# An antibody Fv at the helical face of a head-tail adaptor protein

The starting design was an antibody Fv whose heavy and light chains gathered around a helix of the target, a head-tail adaptor protein from Streptosporangiaceae. Every structure here was computed, and every binding outcome was inferred from those models rather than measured.

Target sequence: MSQWRVLIEENVGSANGKEWRVSDIYEVKGERAEARSIAYELAVRHQPQHPMNQGTRSVYRISDDEYLTTIKGATAKYHYRVVVAELLTLDASEELS

Starting design: VH: QVQLVQSGAEVKKPGSSVKVSCKASGGSISNHPLSWVRQAPGQGLEWMGWIMPFLDYTNYAQKFQGRVIITADESSNTAYMELNSLKSEDTAVYYCAKDDVLEDKNSPGQYVFALTIWGQGTMVTVSS VL: DIVLTQTPLSLPVSLGDQASISCRSSQSVQDSNLFNDLHWYLQKPGQSPKLLIYKISNRFSGVPDRFSGSGSGTDFTLKISRVEAEDLGVYFCSQQEFPFKTTFGAGTKLELK

Predicted starting complex, target first:
């Protein structure tokens, strides 16, 4: 049973309450290699909460497990991060015990 | 502008293997997925699998799992498809095709992948 | 697995006719989960396939205005307003599932009467 996940981090919330958070967690049925292909497509195609009006998109591969995507908005630049991660259960878990 | 040039036609006996090459020029094979697609005479297109060269990762259609090996050599800018244990039913034209990223004109900021660049095809004939 | 059913399999036309080709997907994918995209390819006689329409209705670079795509859910249509000789060949619909898994329809041969 796969413990691989793809995490998306981005700014969420309204203008005065924007916070950098994990906005999505994708469960991966296969192994790390499938997670990496999912992460790549999300780095290109994910639609973050900000900006609402999207200009130039640039996708950066930091590693096979990590991408940064920048998007130029009307007045500012925004970004989101896509990370391949393995879930570690530290206490009793029905799935990893 | 990227172009894909494939190796020449091959005639093979049943039970043997074939390895088809696909060399890119005018751009790198590394950036986006590259697929292999075959077409038996008078038939439609059949997707065999893809490689993401920068991840060194492959995914195969279930039908070909265990018989197909897709590889890439980034230094020579060439992808390869090897099909083992050939049967007469494997007689087909084999294409390499490369994905590109395209913007949805109806939804600015949304992107899709599509197979925009195709090699010329390689005929593989399997006969005794 | 997705199955794409194209109709008709053969479409005889005269030059200047309007042509309409249907593609039906086995799964109703107004996709609530992940990316799933429908494309159209043209394979002219003796040539490799070429991308024609991507994501239902977007014409690829160099594709004439006489080509249009439409549809939603499971039902998609490619139309040619005025068939020209260079349009003859086999039209394939294709569906690409996340991540990058591709399915092709059986094709529709557009040919002269």
């Amino acid at each position: 049973m796969s413990q691989w996940r793809v995490l998306i981090e981005e700014n969420v919330g309204s203008a005065n309450g924007k916070e950098w958070r994990v906005s999505d967690i994708y469960e991966v049925k296969g192994e790390r290699a499938e997670a990496r292909s999912i992460a790549y497509e999300l780095a290109v195609r994910h639609q973050p909460q900000h900006p609402m009006n999207q200009g130039t998109r640039s996708v950066y591969r930091i590693s096979d497990d990590e991408y940064l995507t920048t998007i130029k908005g009307a007045t500012a630049k925004y970004h989101y991060r896509v990370v391949v991660a393995e879930l570690l259960t530290l206490d009793a878990s029905e799935e990893l015990s | 502008q990227v172009q894909l040039v494939q190796s020449g036609a091959e005639v093979k006996k049943p039970g043997s293997s074939v390895k088809v090459s696909c060399k890119a020029s005018g751009g790198s094979i590394s950036n986006h997925p590259l697929s292999w697609v075959r077409q038996a005479p008078g038939q439609g297109l059949e997707w065999m699998g893809w490689i993401m060269p920068f991840l060194d990762y492959t995914n195969y259609a279930q039908k070909f799992q265990g018989r197909v090996i897709i590889t890439a050599d980034e230094s020579s800018n060439t992808a390869y498809m090897e099909l083992n244990s050939l049967k007469s039913e494997d007689t087909a034209v084999y294409y390499c095709a490369k994905d590109d990223v395209l913007e949805d004109k109806n939804s600015p900021g949304q992107y899709v992948f599509a197979l925009t660049i195709w090699g010329q095809g390689t005929m593989v004939t399997v006969s005794s | 697995d997705i199955v794409l059913t194209q109709t008709p399999l053969s479409l005889p036309v005269s030059l200047g006719d309007q042509a309409s080709i249907s593609c039906r997907s086995s799964q109703s994918v107004q996709d609530s989960n992940l990316f799933n995209d429908l494309h159209w390819y043209l394979q002219k006689p003796g040539q490799s396939p070429k991308l024609l329409i991507y994501k239902i209705s977007n014409r690829f670079s160099g594709v004439p205005d006489r080509f249009s795509g439409s549809g939603s859910g499971t039902d998609f249509t490619l139309k040619i307003s005025r068939v020209e000789a260079e349009d003859l060949g086999v039209y394939f619909c294709s569906q690409q599932e996340f991540p990058f898994k591709t399915t092709f329809g059986a094709g529709t041969k557009l040919e002269l009467k």

Binder residues carry the prefix H: (heavy) or L: (light) and are numbered sequentially along each chain; unprefixed residues belong to the target. CDR-H2 lay along the helix from Ala33 to Tyr40 and reached Arg61 and Asp64, while H:Asn31 and H:His32 hydrogen-bonded to Tyr40. CDR-H3 covered Val44 and Arg45 and extended to Gln47 and Arg57. From the light chain, L:Phe35, L:Phe98 and L:Phe100 surrounded Glu41, and L:Asp37 formed a salt bridge with Arg45.

Each candidate carried a pair of swaps and was compared with the reference, the best design up to that point.

## CDR-H2 and CDR-L3 around Ser37

Our calculations indicated that swapping H:Tyr57 to Glu and H:Gln110 to Asn was roughly neutral toward complex formation. The tyrosine had rested against Ala33, Glu34 and Ser37, whereas the glutamate met only Ala33. H:Asn110 preserved the contact with Gln47, and L:Lys55 came close to the similarly charged Arg45. The broad footprint of the tyrosine seemed dispensable, but the starting design remained the reference.

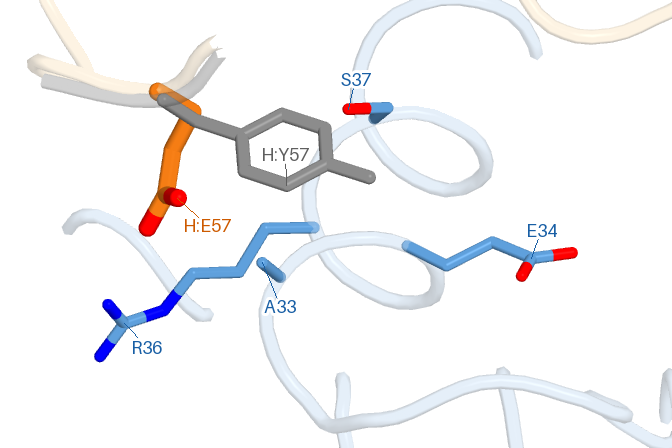
H:Tyr57 to Glu beside Ala33, Glu34 and Ser37, with the old side chain in gray, the new one in orange and target residues in blue. In every panel, a dashed line is a polar contact in that particular model; the description keeps to bonds found in a majority of the models.

Carrying H:Tyr57 to Thr and L:Pro99 to Asn, the modelled complex appeared more stable, and this candidate became the reference. The threonine touched only Ala33. Where proline had simply leaned on Ser37 and Ile38, asparagine kept the Ile38 contact, hydrogen-bonded to Ser37 and made a backbone hydrogen bond with Glu41. These polar bonds plausibly outweighed the loss of contact between Glu41 and both H:Phe113 and L:Phe98, although the threonine may also have contributed.

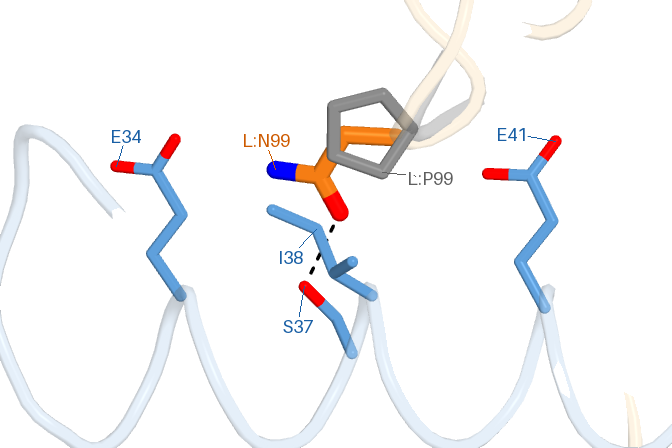
L:Pro99 to Asn, with target residues Ser37, Ile38 and Glu41.

Taken together, H:Met52 to Leu and H:Gln110 to Val were predicted to favor binding, and both were carried into the new reference. Methionine had spanned Ser37 and Tyr40, while leucine engaged Tyr40 alone. The valine only grazed Gln47, on which glutamine had rested, and H:Phe54 lost a backbone hydrogen bond to Arg61. These reduced contacts did not explain the improvement.

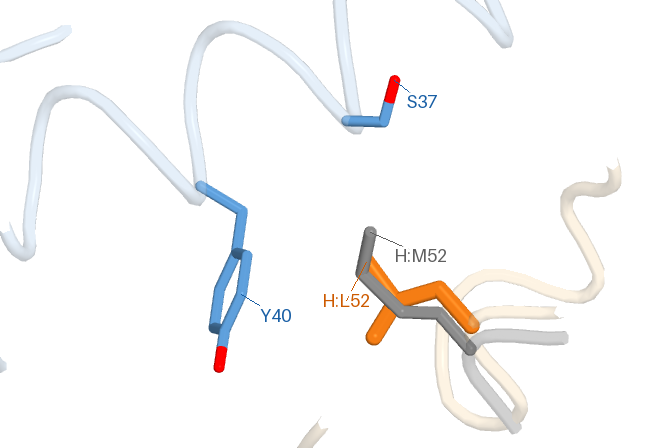
H:Met52 to Leu, with target residues Ser37 and Tyr40.

With H:Thr57 to Tyr and L:Asn99 to Pro, the predicted affinity fell, and the reference stood. The restored tyrosine regained Glu34 and Ser37, but proline gave up the hydrogen bonds to Ser37 and Glu41 and scarcely reached Ile38. Elsewhere, H:Leu55 replaced H:Trp50 against Ser37, and H:Asn31 bonded to Arg61. This reversal supported the threonine and asparagine as a pair, perhaps because proline cannot donate a hydrogen bond to this polar patch.

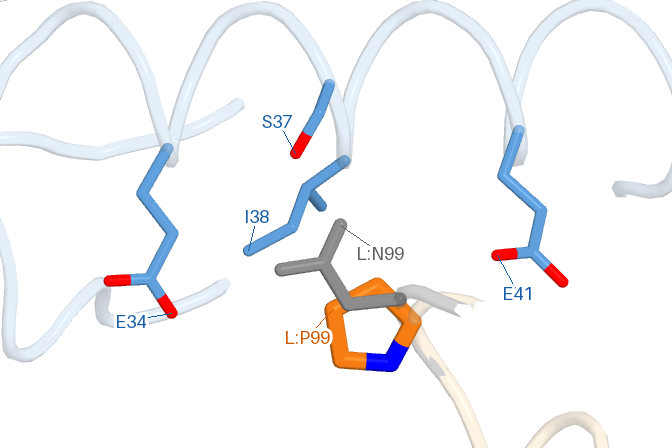
L:Asn99 to Pro, with target residues Ser37, Ile38 and Glu41.

## The contacts surrounding Tyr40 and Glu41

After the swaps H:Leu55 to Phe and L:Phe35 to Tyr, the Fv was expected to bind less readily, and neither was kept. H:Phe55 met Arg36 and Asp64 as leucine had, but neighbouring H:Phe54 came away from Tyr40. L:Tyr35 retained Leu42 and Arg45, exchanged Glu41 for His46 and added a backbone hydrogen bond to Arg45. The new contacts apparently did not repay the packing lost at the middle of the helix.

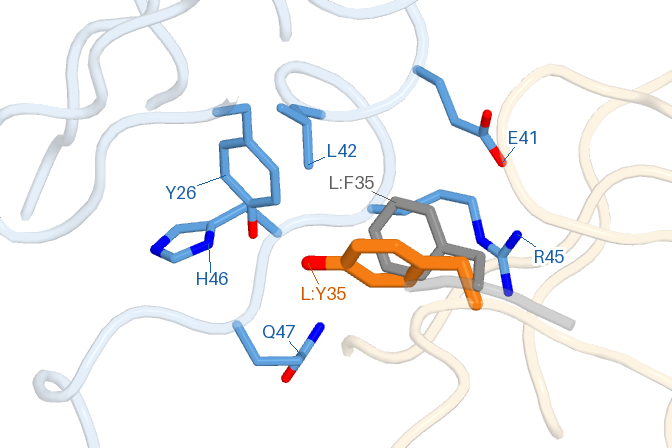
L:Phe35 to Tyr, with target residues Glu41, Leu42, Arg45 and His46.

Our calculations indicated that H:Val110 to Ala with L:Phe100 to Leu strongly disfavored complex formation. The candidate could not be placed reliably on the target, so its contacts were unknown, and it was dropped. Because the valine had hardly reached Gln47 while the phenylalanine had lain against Tyr40 and Glu41, loss of the ring was the likelier cause.

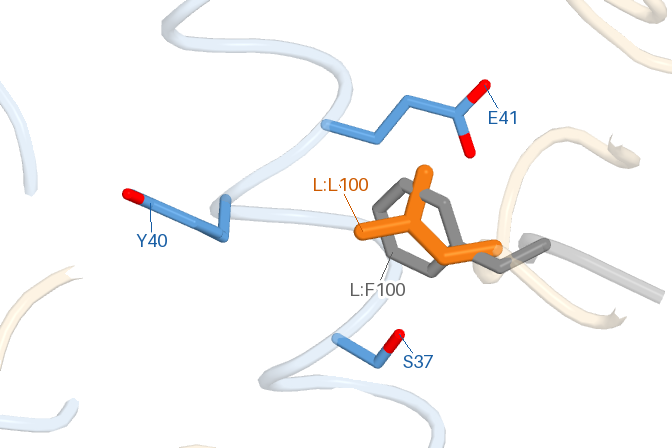
L:Phe100 to Leu, with target residues Ser37, Tyr40 and Glu41.

Carrying H:Leu52 to Met and H:Val110 to Ile, the computed complex appeared less stable than the reference, which was retained. Methionine recovered Ser37 alongside Tyr40, and isoleucine, like valine, only brushed Gln47. The contacts again offered little explanation. Leucine may suit this site because it is less flexible than methionine, but the accompanying swap left that unproven.

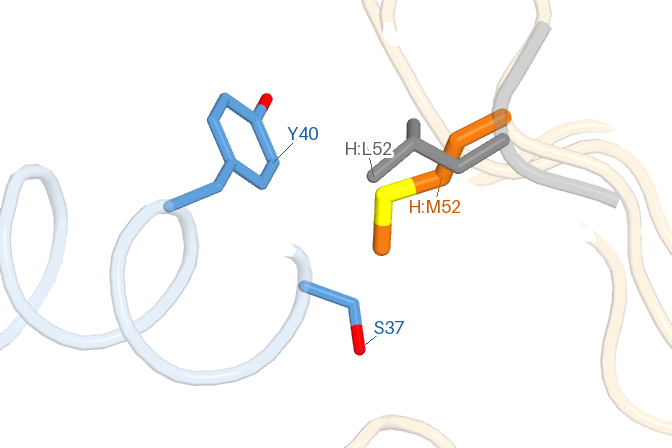
H:Leu52 to Met, with target residues Ser37 and Tyr40.

As a pair, H:Gly109 to Glu and L:Phe100 to Gln were predicted to disfavor binding severely and were discarded. No dependable arrangement of the complex emerged. The glycine had made backbone hydrogen bonds to Gln47 and Arg57, possibly in a conformation that a side chain would disturb, while glutamine put a polar amide in place of the ring against Tyr40 and Glu41. Either change could have been responsible.

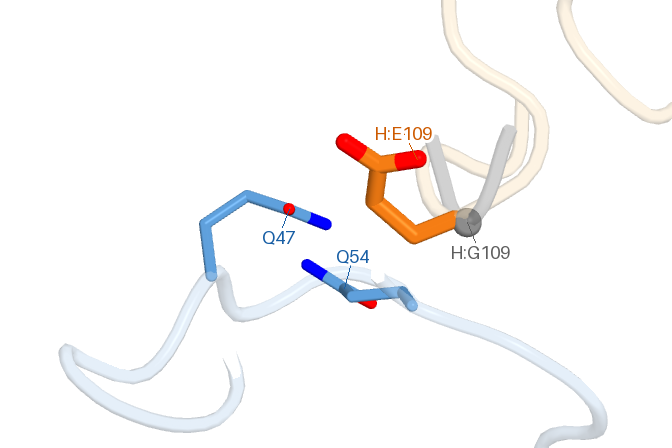
H:Gly109 to Glu, overlaid on the reference pose beside target residues Gln47 and Gln54.

With H:Phe54 to Tyr and L:Phe98 to Ile, the predicted affinity stayed about where it was, and the reference was unchanged. Tyrosine preserved the ring contacts with Tyr40 and Arg61 and added a hydrogen bond to Tyr67. Isoleucine met Tyr26 instead of Ile38, Glu41 and Leu42. A gain may have offset a loss, or both swaps may have mattered little.

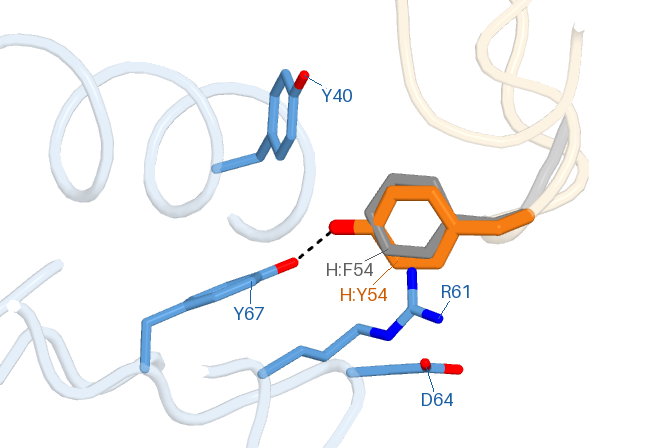
H:Phe54 to Tyr, with target residues Tyr40, Arg61 and Tyr67.

Given H:Asn31 to Asp and L:Phe35 to Asp, the Fv was expected to bind less readily, so the candidate was set aside. H:Asp31 kept the backbone bond to Tyr40, but L:Asp35 made no lasting contact where the ring had covered Glu41, Leu42 and Arg45. L:Asn99 also lost its hold on Ser37, Ile38 and Glu41. A small carboxylate is a poor partner for leucine, and new contacts from H:Phe54 to Arg61, H:Phe113 to Glu41 and L:Phe98 to Arg45 seemingly fell short of compensating.

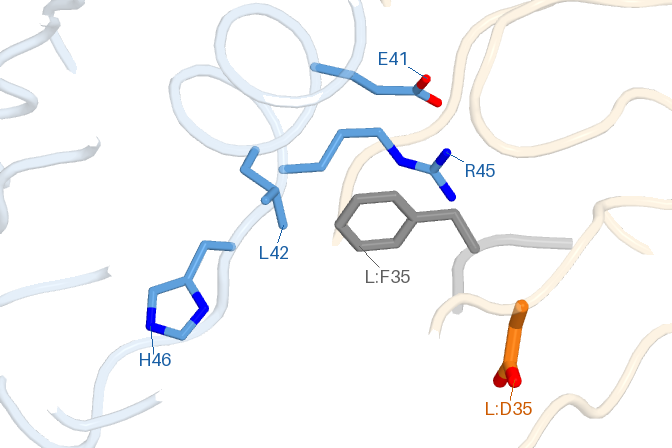
L:Phe35 to Asp, with target residues Glu41, Leu42 and Arg45.

Our calculations indicated that H:Phe54 to Asn with L:Phe35 to Tyr disfavored complex formation, leaving the reference in place. The short asparagine lost Tyr40 and only skimmed Arg61, both of which offer flat surfaces suited to a ring. L:Tyr35 again gained a backbone bond to Arg45 and relinquished Glu41. Both candidates with this tyrosine had also lost the contact between H:54 and Tyr40, so the effects could not be separated.

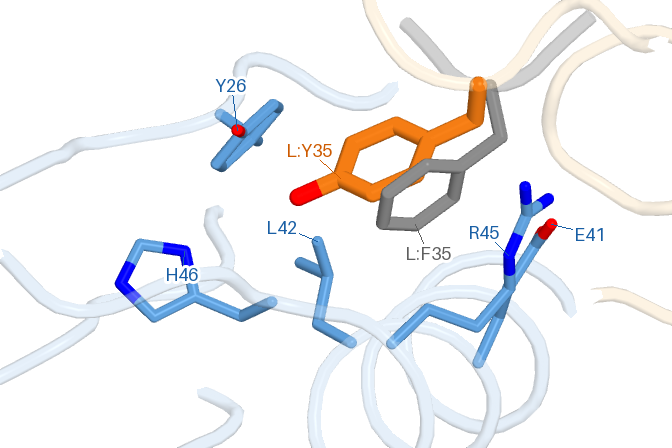
L:Phe35 to Tyr, with target residues Tyr26, Glu41, Leu42 and Arg45.

## Along the helix from Arg45 to Arg36

Carrying H:Phe113 to Leu and L:Asp37 to Tyr, the modelled complex appeared far less stable, and the pair was not adopted. Leucine retained Arg45 but no longer reached Tyr40 or Val44, and tyrosine reduced the Arg45 salt bridge to a packing contact. Arg45 also lost its backbone bond with H:Tyr111 and its contact with H:Val112, though it gained a backbone bond with L:Phe35. Losing both a counter-charge and close packing around this arginine probably accounted for the result.

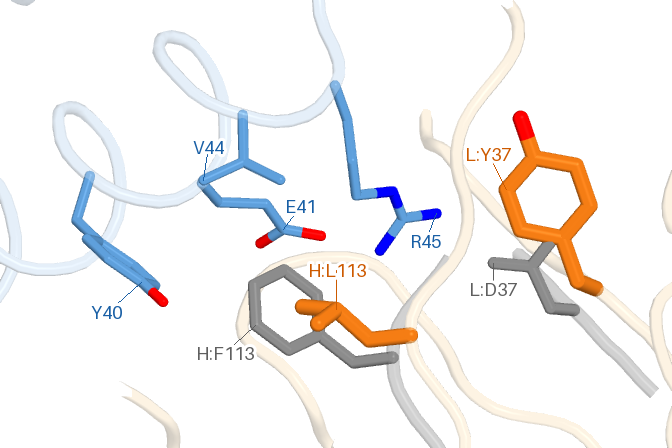
H:Phe113 to Leu and L:Asp37 to Tyr, with target residues Tyr40, Val44 and Arg45.

In combination, H:Pro108 to Gln and L:Asn99 to Gly were predicted to disfavor binding greatly, and the reference held. The position of the Fv became uncertain. Proline had made only glancing contact with Gln54 but may have stiffened CDR-H3, while glycine removed the side chain that had engaged Ser37 and Ile38. Both loops may therefore have become more mobile.

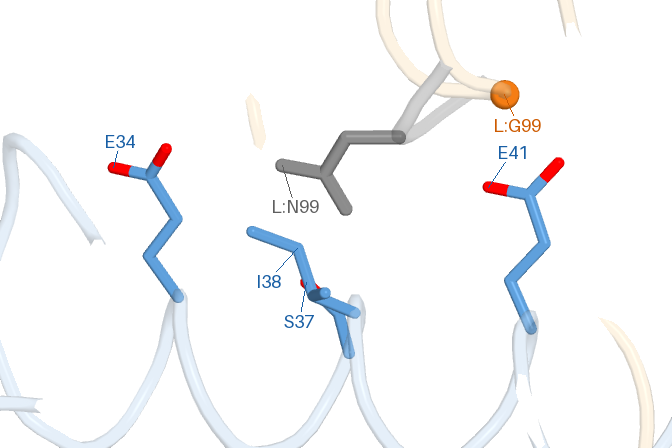
L:Asn99 to Gly, overlaid on the reference pose beside target residues Ser37, Ile38 and Glu41.

With H:Asn31 to Tyr and H:Phe113 to Ser, the predicted affinity fell steeply, and neither swap was retained. The model gave no trustworthy placement. Serine was presumably too small to span Tyr40, Val44 and Arg45 as the ring had, and the bulky tyrosine might also have disturbed the backbone bond from H:Asn31 to Tyr40.

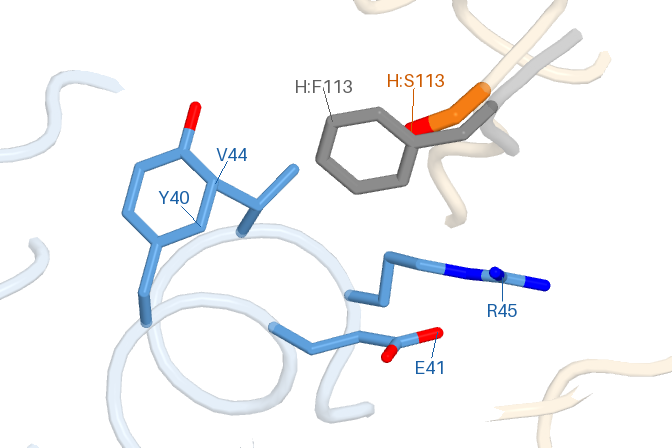
H:Phe113 to Ser, with target residues Tyr40, Val44 and Arg45.

After H:Phe54 to Leu and L:Asn99 to Arg, the Fv was expected to bind much less readily, and the candidate was dropped. Its contacts could not be established. Leucine removed the ring lying against Tyr40 and Arg61, and arginine was probably too long to reproduce the close hydrogen bonding of asparagine, despite the acidic Glu41 nearby.

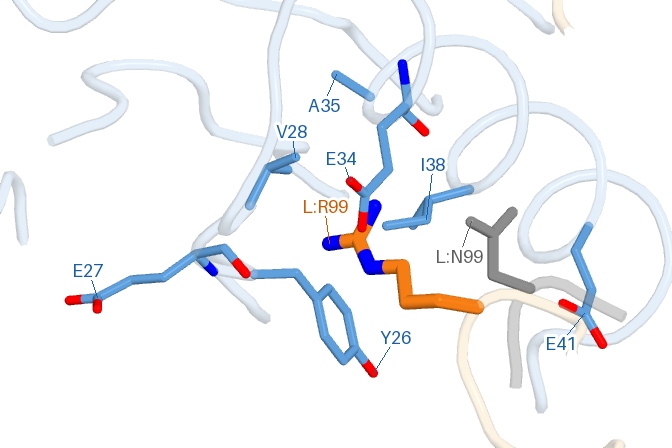
L:Asn99 to Arg, overlaid on the reference pose beside target residues Tyr26, Glu34, Ile38 and Glu41.

Our calculations indicated that H:Tyr111 to Glu with H:Phe113 to Leu strongly disfavored complex formation, so the reference stayed. Glutamate preserved the backbone bond to Arg45 and the contact with Arg57. Leucine, by contrast, lost Tyr40 and Val44 and scarcely met Arg45, from which H:Val112 also withdrew. This pointed toward the missing phenylalanine, without excluding a cost from the added charge.

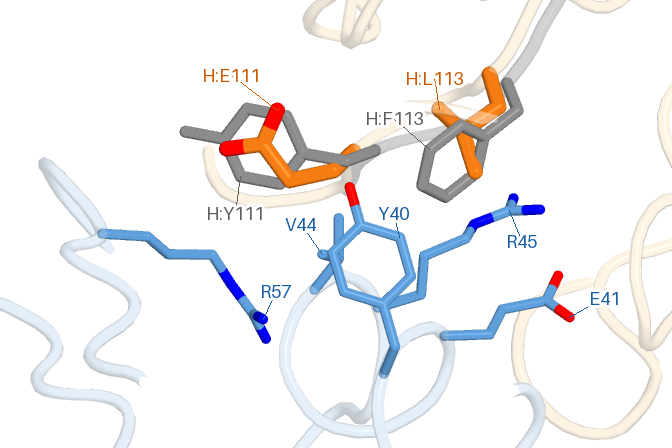
H:Tyr111 to Glu and H:Phe113 to Leu, with target residues Tyr40, Val44, Arg45 and Arg57.

Carrying H:Asn31 to Ile and L:Phe35 to Trp, the computed complex appeared much less stable and was not pursued. The Fv found no well-defined seat on the target. Tryptophan may have been too large for the site formed by Glu41, Leu42 and Arg45, or the branched isoleucine may have upset the backbone bond to Tyr40.

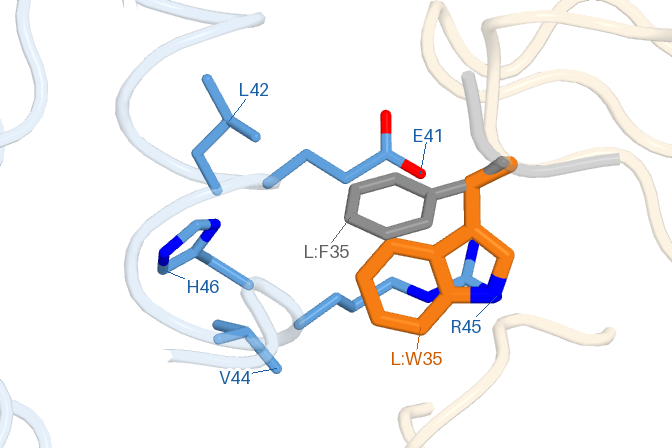
L:Phe35 to Trp, overlaid on the reference pose beside target residues Glu41, Leu42 and Arg45.

Taken together, H:Leu55 to Phe and L:Phe35 to Ser were predicted to disfavor binding heavily and were not kept. H:Phe55 added Tyr67 to the existing contacts with Arg36 and Asp64, but serine abandoned Glu41 and Leu42 and only grazed Arg45. The same heavy-chain swap had cost less alongside L:Tyr35, which suggested that a ring served this site better than a small polar side chain.

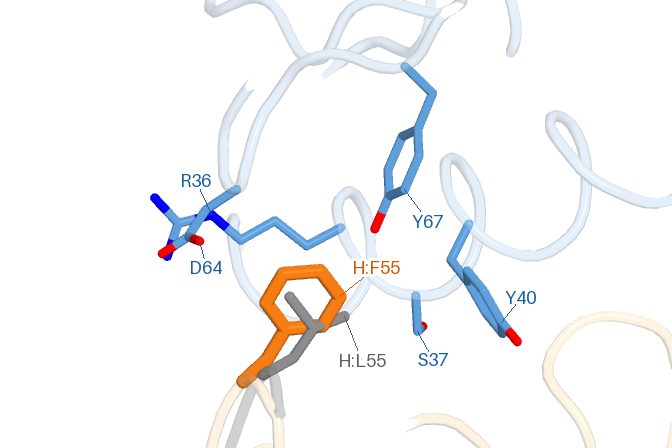
H:Leu55 to Phe, with target residues Arg36, Asp64 and Tyr67.

## The interface as a whole

The best design was the third candidate, which combined H:Met52 to Leu, H:Tyr57 to Thr, H:Gln110 to Val and L:Pro99 to Asn. It was predicted to bind far better than the starting design, and its interface was modelled with confidence.

Final design: VH: QVQLVQSGAEVKKPGSSVKVSCKASGGSISNHPLSWVRQAPGQGLEWMGWILPFLDTTNYAQKFQGRVIITADESSNTAYMELNSLKSEDTAVYYCAKDDVLEDKNSPGVYVFALTIWGQGTMVTVSS VL: DIVLTQTPLSLPVSLGDQASISCRSSQSVQDSNLFNDLHWYLQKPGQSPKLLIYKISNRFSGVPDRFSGSGSGTDFTLKISRVEAEDLGVYFCSQQEFNFKTTFGAGTKLELK

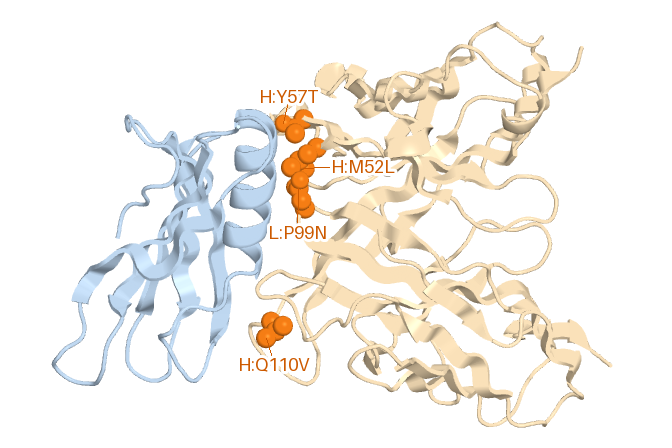
The final complex, with the target in pale blue, the binder in pale orange and side chains that differ from the start as orange spheres.

Because the swaps came in pairs, preferences at single positions remained inferences. The predictions favored phenylalanine at H:113, L:35 and L:100, covering the helix from Tyr40 to Arg45; every candidate that replaced one of these rings fared worse. Around them, the favored design placed short polar partners, L:Asn99 for Ser37 and Glu41 and L:Asp37 for Arg45, and kept H:Gly109 for backbone bonds to Gln47 and Arg57.

In CDR-H2, the models favored leucine at H:52 and H:55, phenylalanine or tyrosine at H:54, and threonine at H:57 alongside L:Asn99. Positions H:57, H:110 and L:98 showed some latitude. The predictions argued against shrinking, enlarging or adding polarity to the three central rings, removing the counter-charge to Arg45, and placing proline, glycine or arginine at L:99. Additional contacts at the rim did not make up for weakened packing on the helix.